Substitutions in a minibinder against a GNAT family acetyltransferase

The target was an acetyltransferase (GNAT) family protein from Abyssicoccus albus.

Target sequence: MVIDKLVKEMLNEQQICSEINYAIYQEMIQFELKEKFGRLYYILNDTGNQLISIMYVIFKPIEPCWYIKFSWTNPTYRNKGYHKRLKVEFESWVKNHSQHKLIKTEVSSTNDLMISLNQKGGYKIKKSIMYKNMND

Starting binder sequence: MKFTFEIERRRLDDDDGDRDIYRVEVRAGDNVQFLLVPATISEEEFRRKLKKKTTWSEVLRLYYKLALQ

Modelled complex:
């Protein structure tokens, strides 16, 4: 249930919805989890039949760092601290159990709330991506 | 499954120092994934190892093996 939902939401965000892409993401995530290069954090409701929030992180060896690759919170549960609970648990694990202490994430420049929350949580902006469309 | 690969050698310059890497585009149909691998082996040897892979798990295993050396 959880991995299936993760893959579906990742593909939905990228607007890529084919059976081959689903199978590739499933294989990739299963490999990463099995080999401990990926970690999956999630919250279910009290009955265990509904997924409230997911966070998937991967180790990027070239950086090196842990990277927050994907986050999703069910729309009816947004802005109630569920994503923060997952992030706090992940950060605690990095601090206490990981050799690599650097965490990276990417946040849209228009998501002022998430930028502010991350900065209050000790994240620093490392770089910005800028663009110019020469067709305008 | 059948993969196609495009490999480009690049210089990665960041806070952790200056390194030679391969930027690898891995394509299966519409799916395109990009990987960064330390250039610890020749491009010819890397292409030879990569061409033998038929699953994403095999590609990722090679990736982490090379990147974690």
């Amino acid at each position: 249930m959880v991995i299936d939902k993760l893959v579906k939401e990742m593909l939905n965000e990228q607007q890529i919805c084919s059976e081959i892409n689903y199978a590739i993401y499933q294989e990739m995530i299963q490999f990463e989890l099995k080999e401990k290069f990926g970690r999956l954090y999630y919250i279910l409701n009290d009955t265990g039949n509904q997924l409230i929030s997911i966070m998937y992180v991967i180790f990027k060896p070239i950086e090196p760092c842990w990277y927050i690759k994907f986050s999703w919170t069910n729309p009816t549960y947004r802005n109630k601290g569920y994503h923060k609970r997952l992030k706090v648990e992940f950060e605690s694990w990095v601090k206490n159990h990981s050799q690599h202490k650097l965490i990276k994430t990417e946040v849209s420049s228009t998501n002022d709330l998430m930028i502010s929350l991350n900065q209050k949580g000790g994240y620093k902006i490392k770089k910005s991506i800028m663009y110019k469309n020469m067709n305008d | 499954m059948k993969f196609t690969f495009e490999i480009e050698r690049r210089r990665l310059d960041d806070d952790d120092g200056d390194r030679d890497i391969y930027r690898v585009e891995v394509r299966a149909g519409d799916n395109v994934q990009f990987l960064l691998v330390p250039a610890t082996i020749s491009e010819e040897e890397f292409r030879r190892k990569l061409k033998k892979k038929t699953t994403w798990s095999e590609v990722l295993r090679l990736y982490y093996k090379l990147a974690l050396q």

All structures and outcomes here were computed rather than measured, so real binding may differ.

Candidate 1 made the binder substitutions Asp14→Thr + Arg61→Ala, and the modelled interaction got stronger. Loop residue Asp14 had no lasting contact with the target, whereas Thr14 lay against target Ile62 and Glu63. Binder Asp15 gained a backbone hydrogen bond with Glu63, despite their like charges. In the binder's second helix, Ala61 kept the contact that arginine had made with target Phe31. Removing a negative charge near Glu63 may have helped the loop settle, but neither substitution was tested alone. Both entered the baseline, the best design so far.

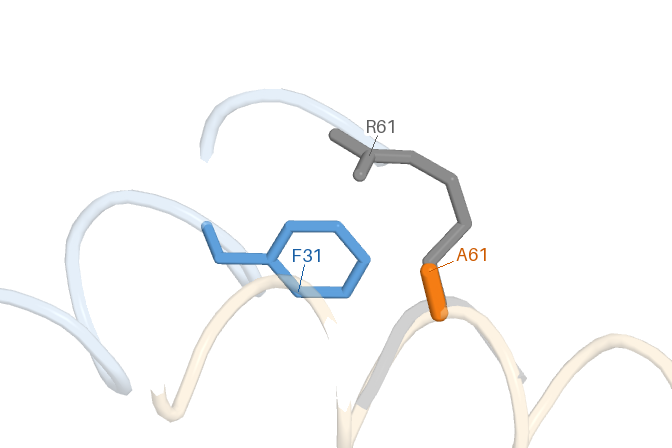
Binder Arg61→Ala beside target Phe31, with the old side chain gray, the new one orange and the target blue. Here and below, any dashes link polar atoms that lie close in one sampled model; the text counts only contacts that most of the models share.

Candidate 2, Trp56→Met, was predicted to bind better than that baseline. In the second helix, tryptophan had rested on target Ile24 and Met28 while its backbone hydrogen-bonded to target Glu27. Methionine kept the nonpolar contacts without that bond, and binder Met1 came to touch Ile24. A slimmer, flexible side chain may fit this face of the target helix more easily. Met56 was carried forward.

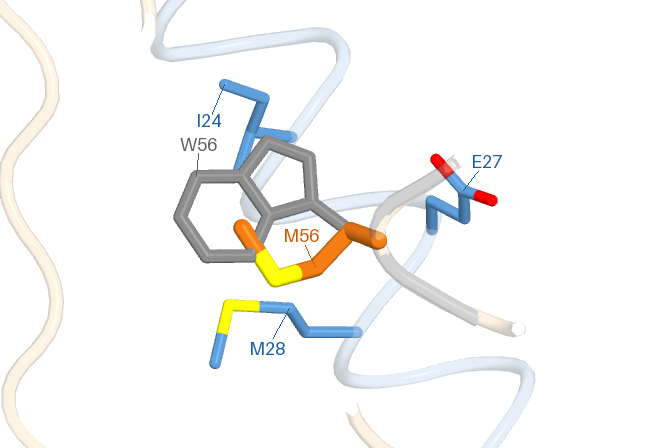
Binder Trp56→Met with target Ile24, Glu27 and Met28.

With Gln33→Glu in candidate 3, predicted affinity decreased. This residue in the binder's third strand still touched target Met28 and added a salt bridge to target Lys69, while binder Asn31 bonded to target Asn21 through its backbone instead of its side chain. The salt bridge may not have repaid the cost of stripping water from a charge beside methionine. Gln33 stayed.

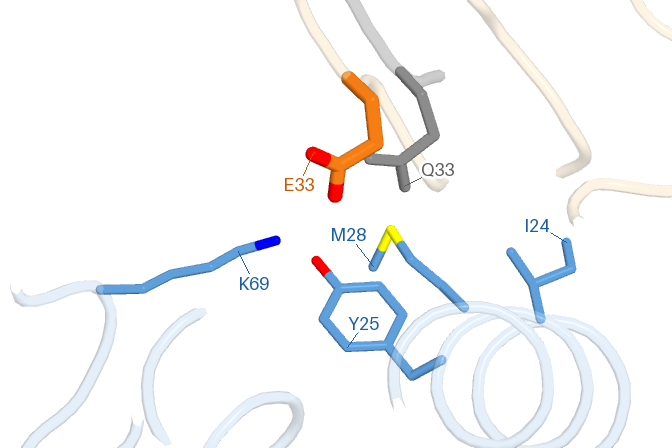
Binder Gln33→Glu with target Ile24, Tyr25, Met28 and Lys69.

Candidate 4 combined Leu36→Trp + Ala67→Tyr, and the modelled interface deteriorated sharply. Leu36 in the third strand had met target Ile62, and Ala67 in the second helix had met target Pro61. Afterwards the binder could not be placed reliably. Large rings may have crowded this target loop, though either substitution could have been responsible. Neither was kept.

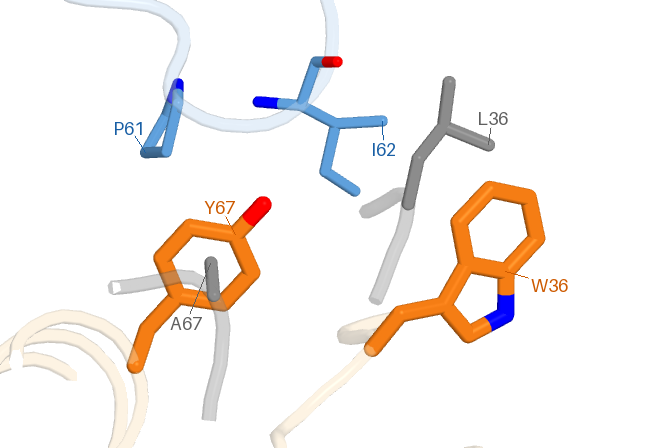
Binder Leu36→Trp + Ala67→Tyr with target Pro61 and Ile62.

Asn31→Gly + Gln33→Glu, candidate 5, left predicted affinity about the same. Asn31 in the third strand had hydrogen-bonded to target Asn21 and leaned on target Ile24, while glycine only grazed target Ile16 and Asn21. However, the backbones of binder Ala28 and Asp30 now bonded to Asn21, and Glu33 reached target Tyr25 as well as Met28 and Lys69. Since Glu33 alone had been unfavorable, glycine apparently compensated, perhaps by letting the chain shift. The baseline was unchanged.

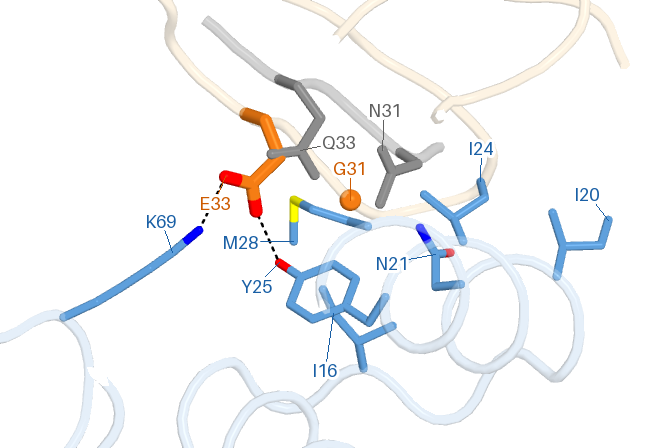
Binder Asn31→Gly + Gln33→Glu with target Ile16, Asn21, Ile24, Tyr25, Met28 and Lys69.

Candidate 6 carried Met56→His and was predicted to bind far worse. Histidine still touched target Ile24 and Met28 and restored the backbone bond to target Glu27, while binder Tyr64 lost contact with target Phe31. These small shifts hardly explain so large a drop, but a polar ring plausibly suits the greasy patch poorly. Methionine, having outperformed both rings, remained.

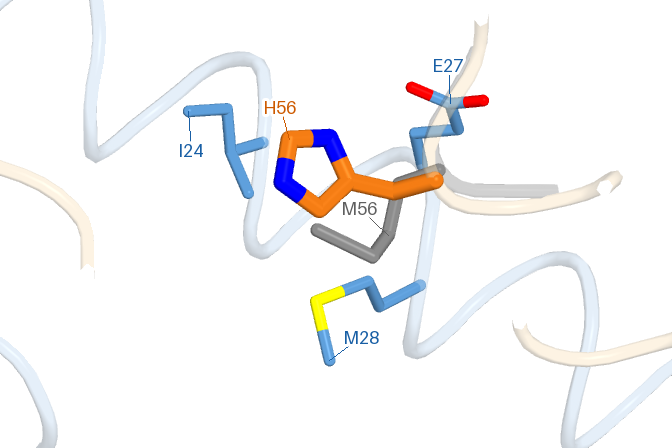
Binder Met56→His with target Ile24, Glu27 and Met28.

In candidate 7, Gln33→Met, the modelled interaction got weaker. Methionine lay against target Met28 as glutamine had, but hydrogen bonds disappeared between binder Asn31 and target Asn21, and between binder Tyr64 and the backbone of target Phe59. The more hydrophobic residue may have nudged the binder out of alignment, and it was dropped.

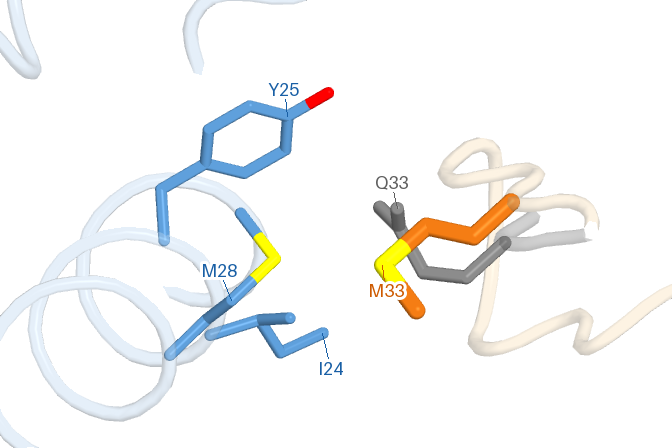
Binder Gln33→Met with target Ile24, Tyr25 and Met28.

Candidate 8, Asp16→Glu + Leu68→Val, was predicted to bind about as well as the baseline. The longer acid in the binder loop still touched target Pro64, and valine in the second helix preserved leucine's contacts with target Phe37 and Pro61. Binder Tyr64 lost its hydrogen bond, while binder Met56 gained contact with target Glu27. Both substitutions conserved side-chain character, which may explain the tolerance. Neither was adopted.

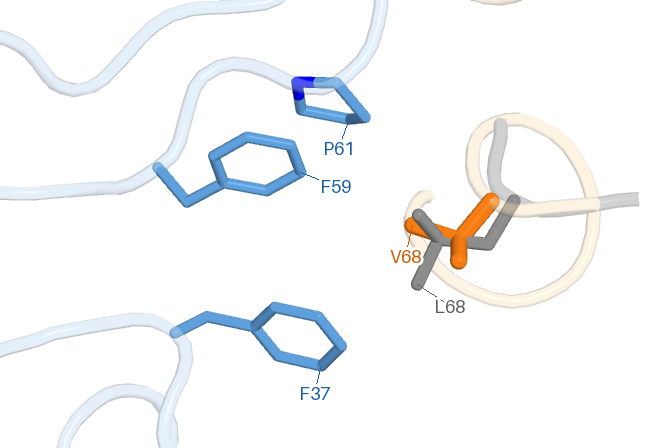
Binder Leu68→Val with target Phe37, Phe59 and Pro61.

Candidate 9 paired Ala28→Val + Gln33→Glu, and predicted affinity decreased. Ala28 in the binder's second strand had only brushed target Ile20 and Ile24, whereas valine settled against Ile24. Glu33 still touched target Met28 but formed no salt bridge, and binder Asn31 again traded its side-chain bond to target Asn21 for a backbone one. The added packing apparently could not offset the glutamate, and the baseline stood.

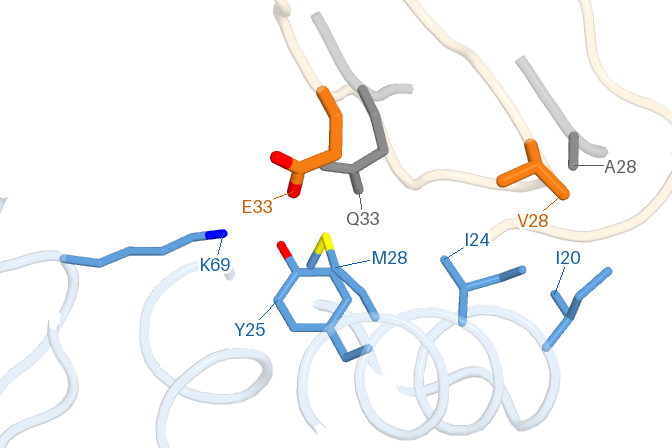
Binder Ala28→Val + Gln33→Glu with target Ile20, Ile24, Tyr25, Met28 and Lys69.

With Leu68→Gly in candidate 10, the modelled interface deteriorated. Leucine had covered target Phe37 and Pro61, while glycine made no persistent contact and may also have loosened the helix. Together with the tolerated valine, this suggested that the position needed a nonpolar side chain. Leu68 was retained.

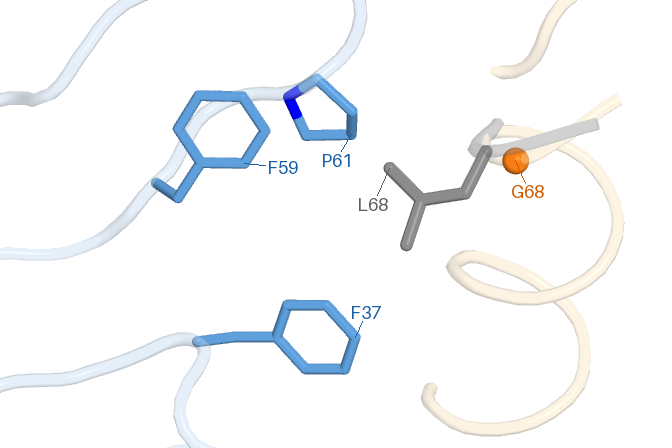
Binder Leu68→Gly with target Phe37, Phe59 and Pro61.

Candidate 11 introduced Tyr63→Glu, and predicted affinity increased. Tyrosine in the second helix had touched target Pro61, but glutamate had no stable partner on the target. Elsewhere, binder Thr55 gained a hydrogen bond to target Glu27, and binder Tyr64 lost contact with target Phe31. The contacts do not clearly explain the gain, although glutamate generally suits an exposed helical position. Glu63 joined the baseline.

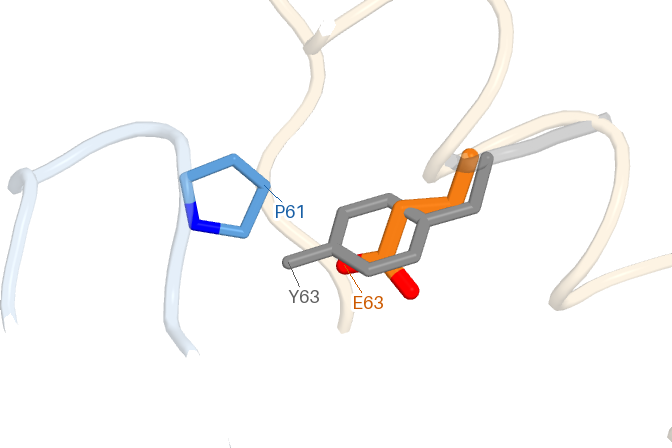
Binder Tyr63→Glu with target Pro61.

After Ala61→Pro in candidate 12, the modelled interaction got much weaker. Proline touched target Phe31, as alanine and arginine had, but binder Asp15 lost its salt bridge to target Lys104 and binder Asp30 its hydrogen bond to target Asn21. Proline lacks the backbone hydrogen that a helix relies on, so a distortion may have spread across the interface. Ala61 stayed.

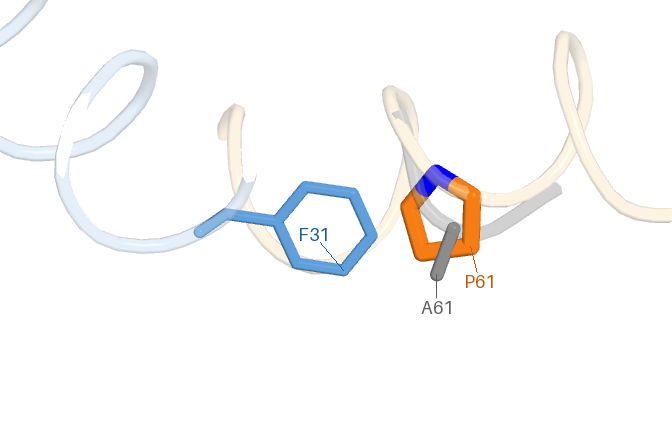
Binder Ala61→Pro with target Phe31.

Candidate 13, Asn31→His + Tyr64→Met, was predicted to bind far worse. Asn31 had engaged target Asn21 and Ile24. Tyr64, in the second helix, had lain against target Phe37 and Pro61 and hydrogen-bonded to the backbone of target Phe59. No dependable arrangement of the new complex emerged, so the loss could not be assigned to either site. Both substitutions were discarded.

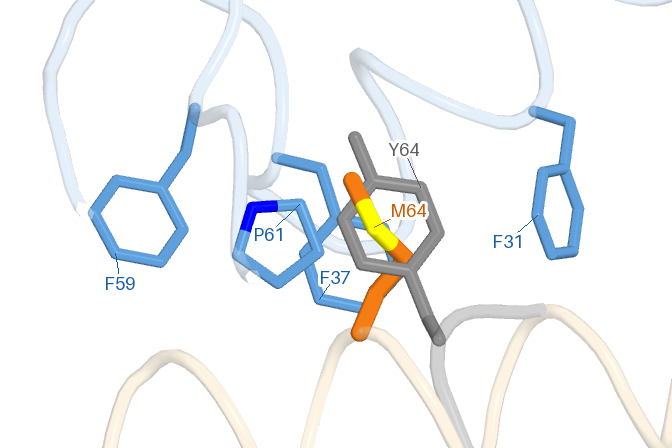
Binder Tyr64→Met with target Phe31, Phe37, Phe59 and Pro61.

Candidate 14 made Leu60→Met + Tyr64→Arg, and predicted affinity decreased steeply. Leu60 in the second helix had rested on target Met28 and Phe31, a turn away from Tyr64. The binder's placement became too uncertain to read new contacts. A charged arginine probably suited the nonpolar surface of target Phe37 and Pro61 poorly, but Met60 may have contributed. The pair was set aside.

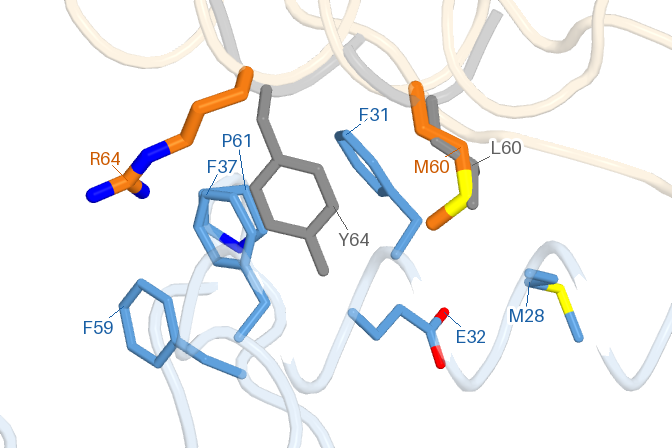
Binder Leu60→Met + Tyr64→Arg with target Met28, Phe31, Phe37, Phe59 and Pro61.

With Tyr64→Phe in candidate 15, the modelled interface deteriorated greatly. Phenylalanine lacks only the hydroxyl that had bonded to the backbone of target Phe59, yet the binder no longer had a well-defined position. That hydroxyl may help anchor the ring. Candidate 8 had lost the bond at little cost, however, so the bond alone is an incomplete explanation. Tyr64 was kept.

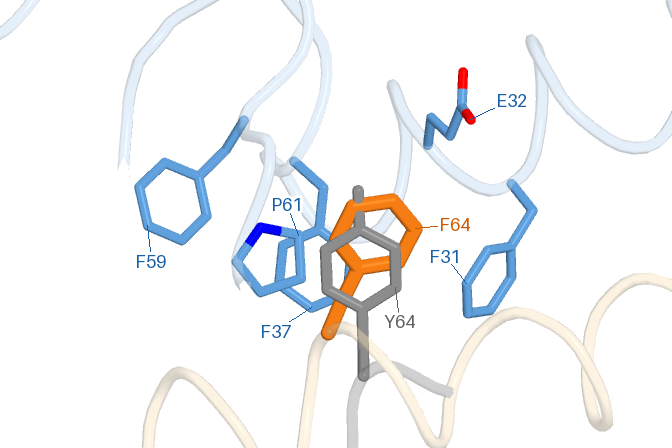
Binder Tyr64→Phe with target Phe31, Glu32, Phe37, Phe59 and Pro61.

In candidate 16, Gln33→Ala, the modelled interaction got much weaker. Alanine no longer reached target Met28, and hydrogen bonds were lost from binder Asp30 to target Asn21 and from binder Thr55 to target Glu27. Glutamine remained, perhaps because it combined reach with uncharged polarity, as alanine, glutamate and methionine did not.

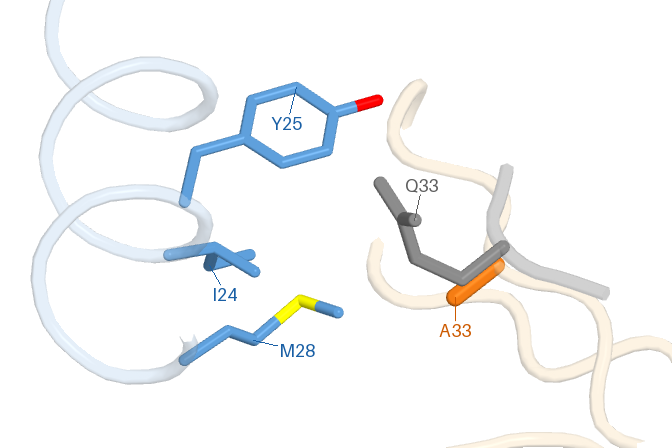
Binder Gln33→Ala with target Ile24, Tyr25 and Met28.

The best design overall was candidate 11, carrying Asp14→Thr + Trp56→Met + Arg61→Ala + Tyr63→Glu. It was predicted to bind far better than the starting binder, with a confidently modelled interface.

Final binder sequence: MKFTFEIERRRLDTDDGDRDIYRVEVRAGDNVQFLLVPATISEEEFRRKLKKKTTMSEVLALEYKLALQ

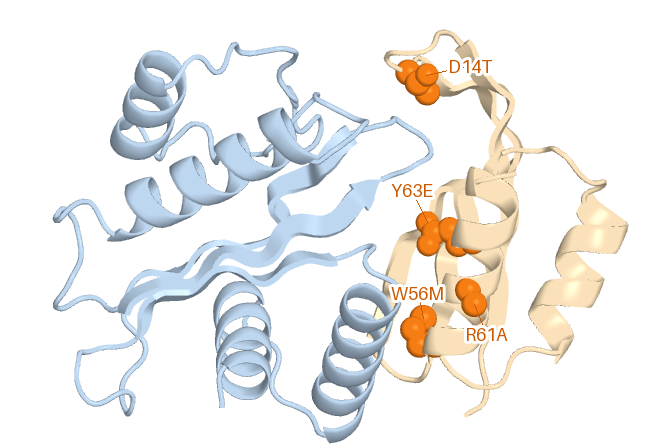
The final complex, with the target pale blue, the binder pale orange and side chains that differ from the start as orange spheres.

For this target, the predictions favored nonpolar side chains along the binder's second helix: flexible Met56 on target Ile24 and Met28, Leu60 and Ala61 on target Phe31, and leucine or valine at position 68 on target Phe37 and Pro61. They strongly favored tyrosine at binder position 64, hydroxyl included, and preferred neutral glutamine at position 33. Around this core, binder Asp30 and Asn31 bonded to target Asn21, binder Thr55 and Ser57 to target Glu27, and the binder loop bearing Thr14 and Asp15 engaged target Glu63, Lys104 and Lys126. Binder position 63 did better as glutamate without any steady contact. The predictions disfavored histidine at binder position 56, proline at 61, shrinking 33 to alanine or 68 to glycine, and bulky rings at 36 and 67 together.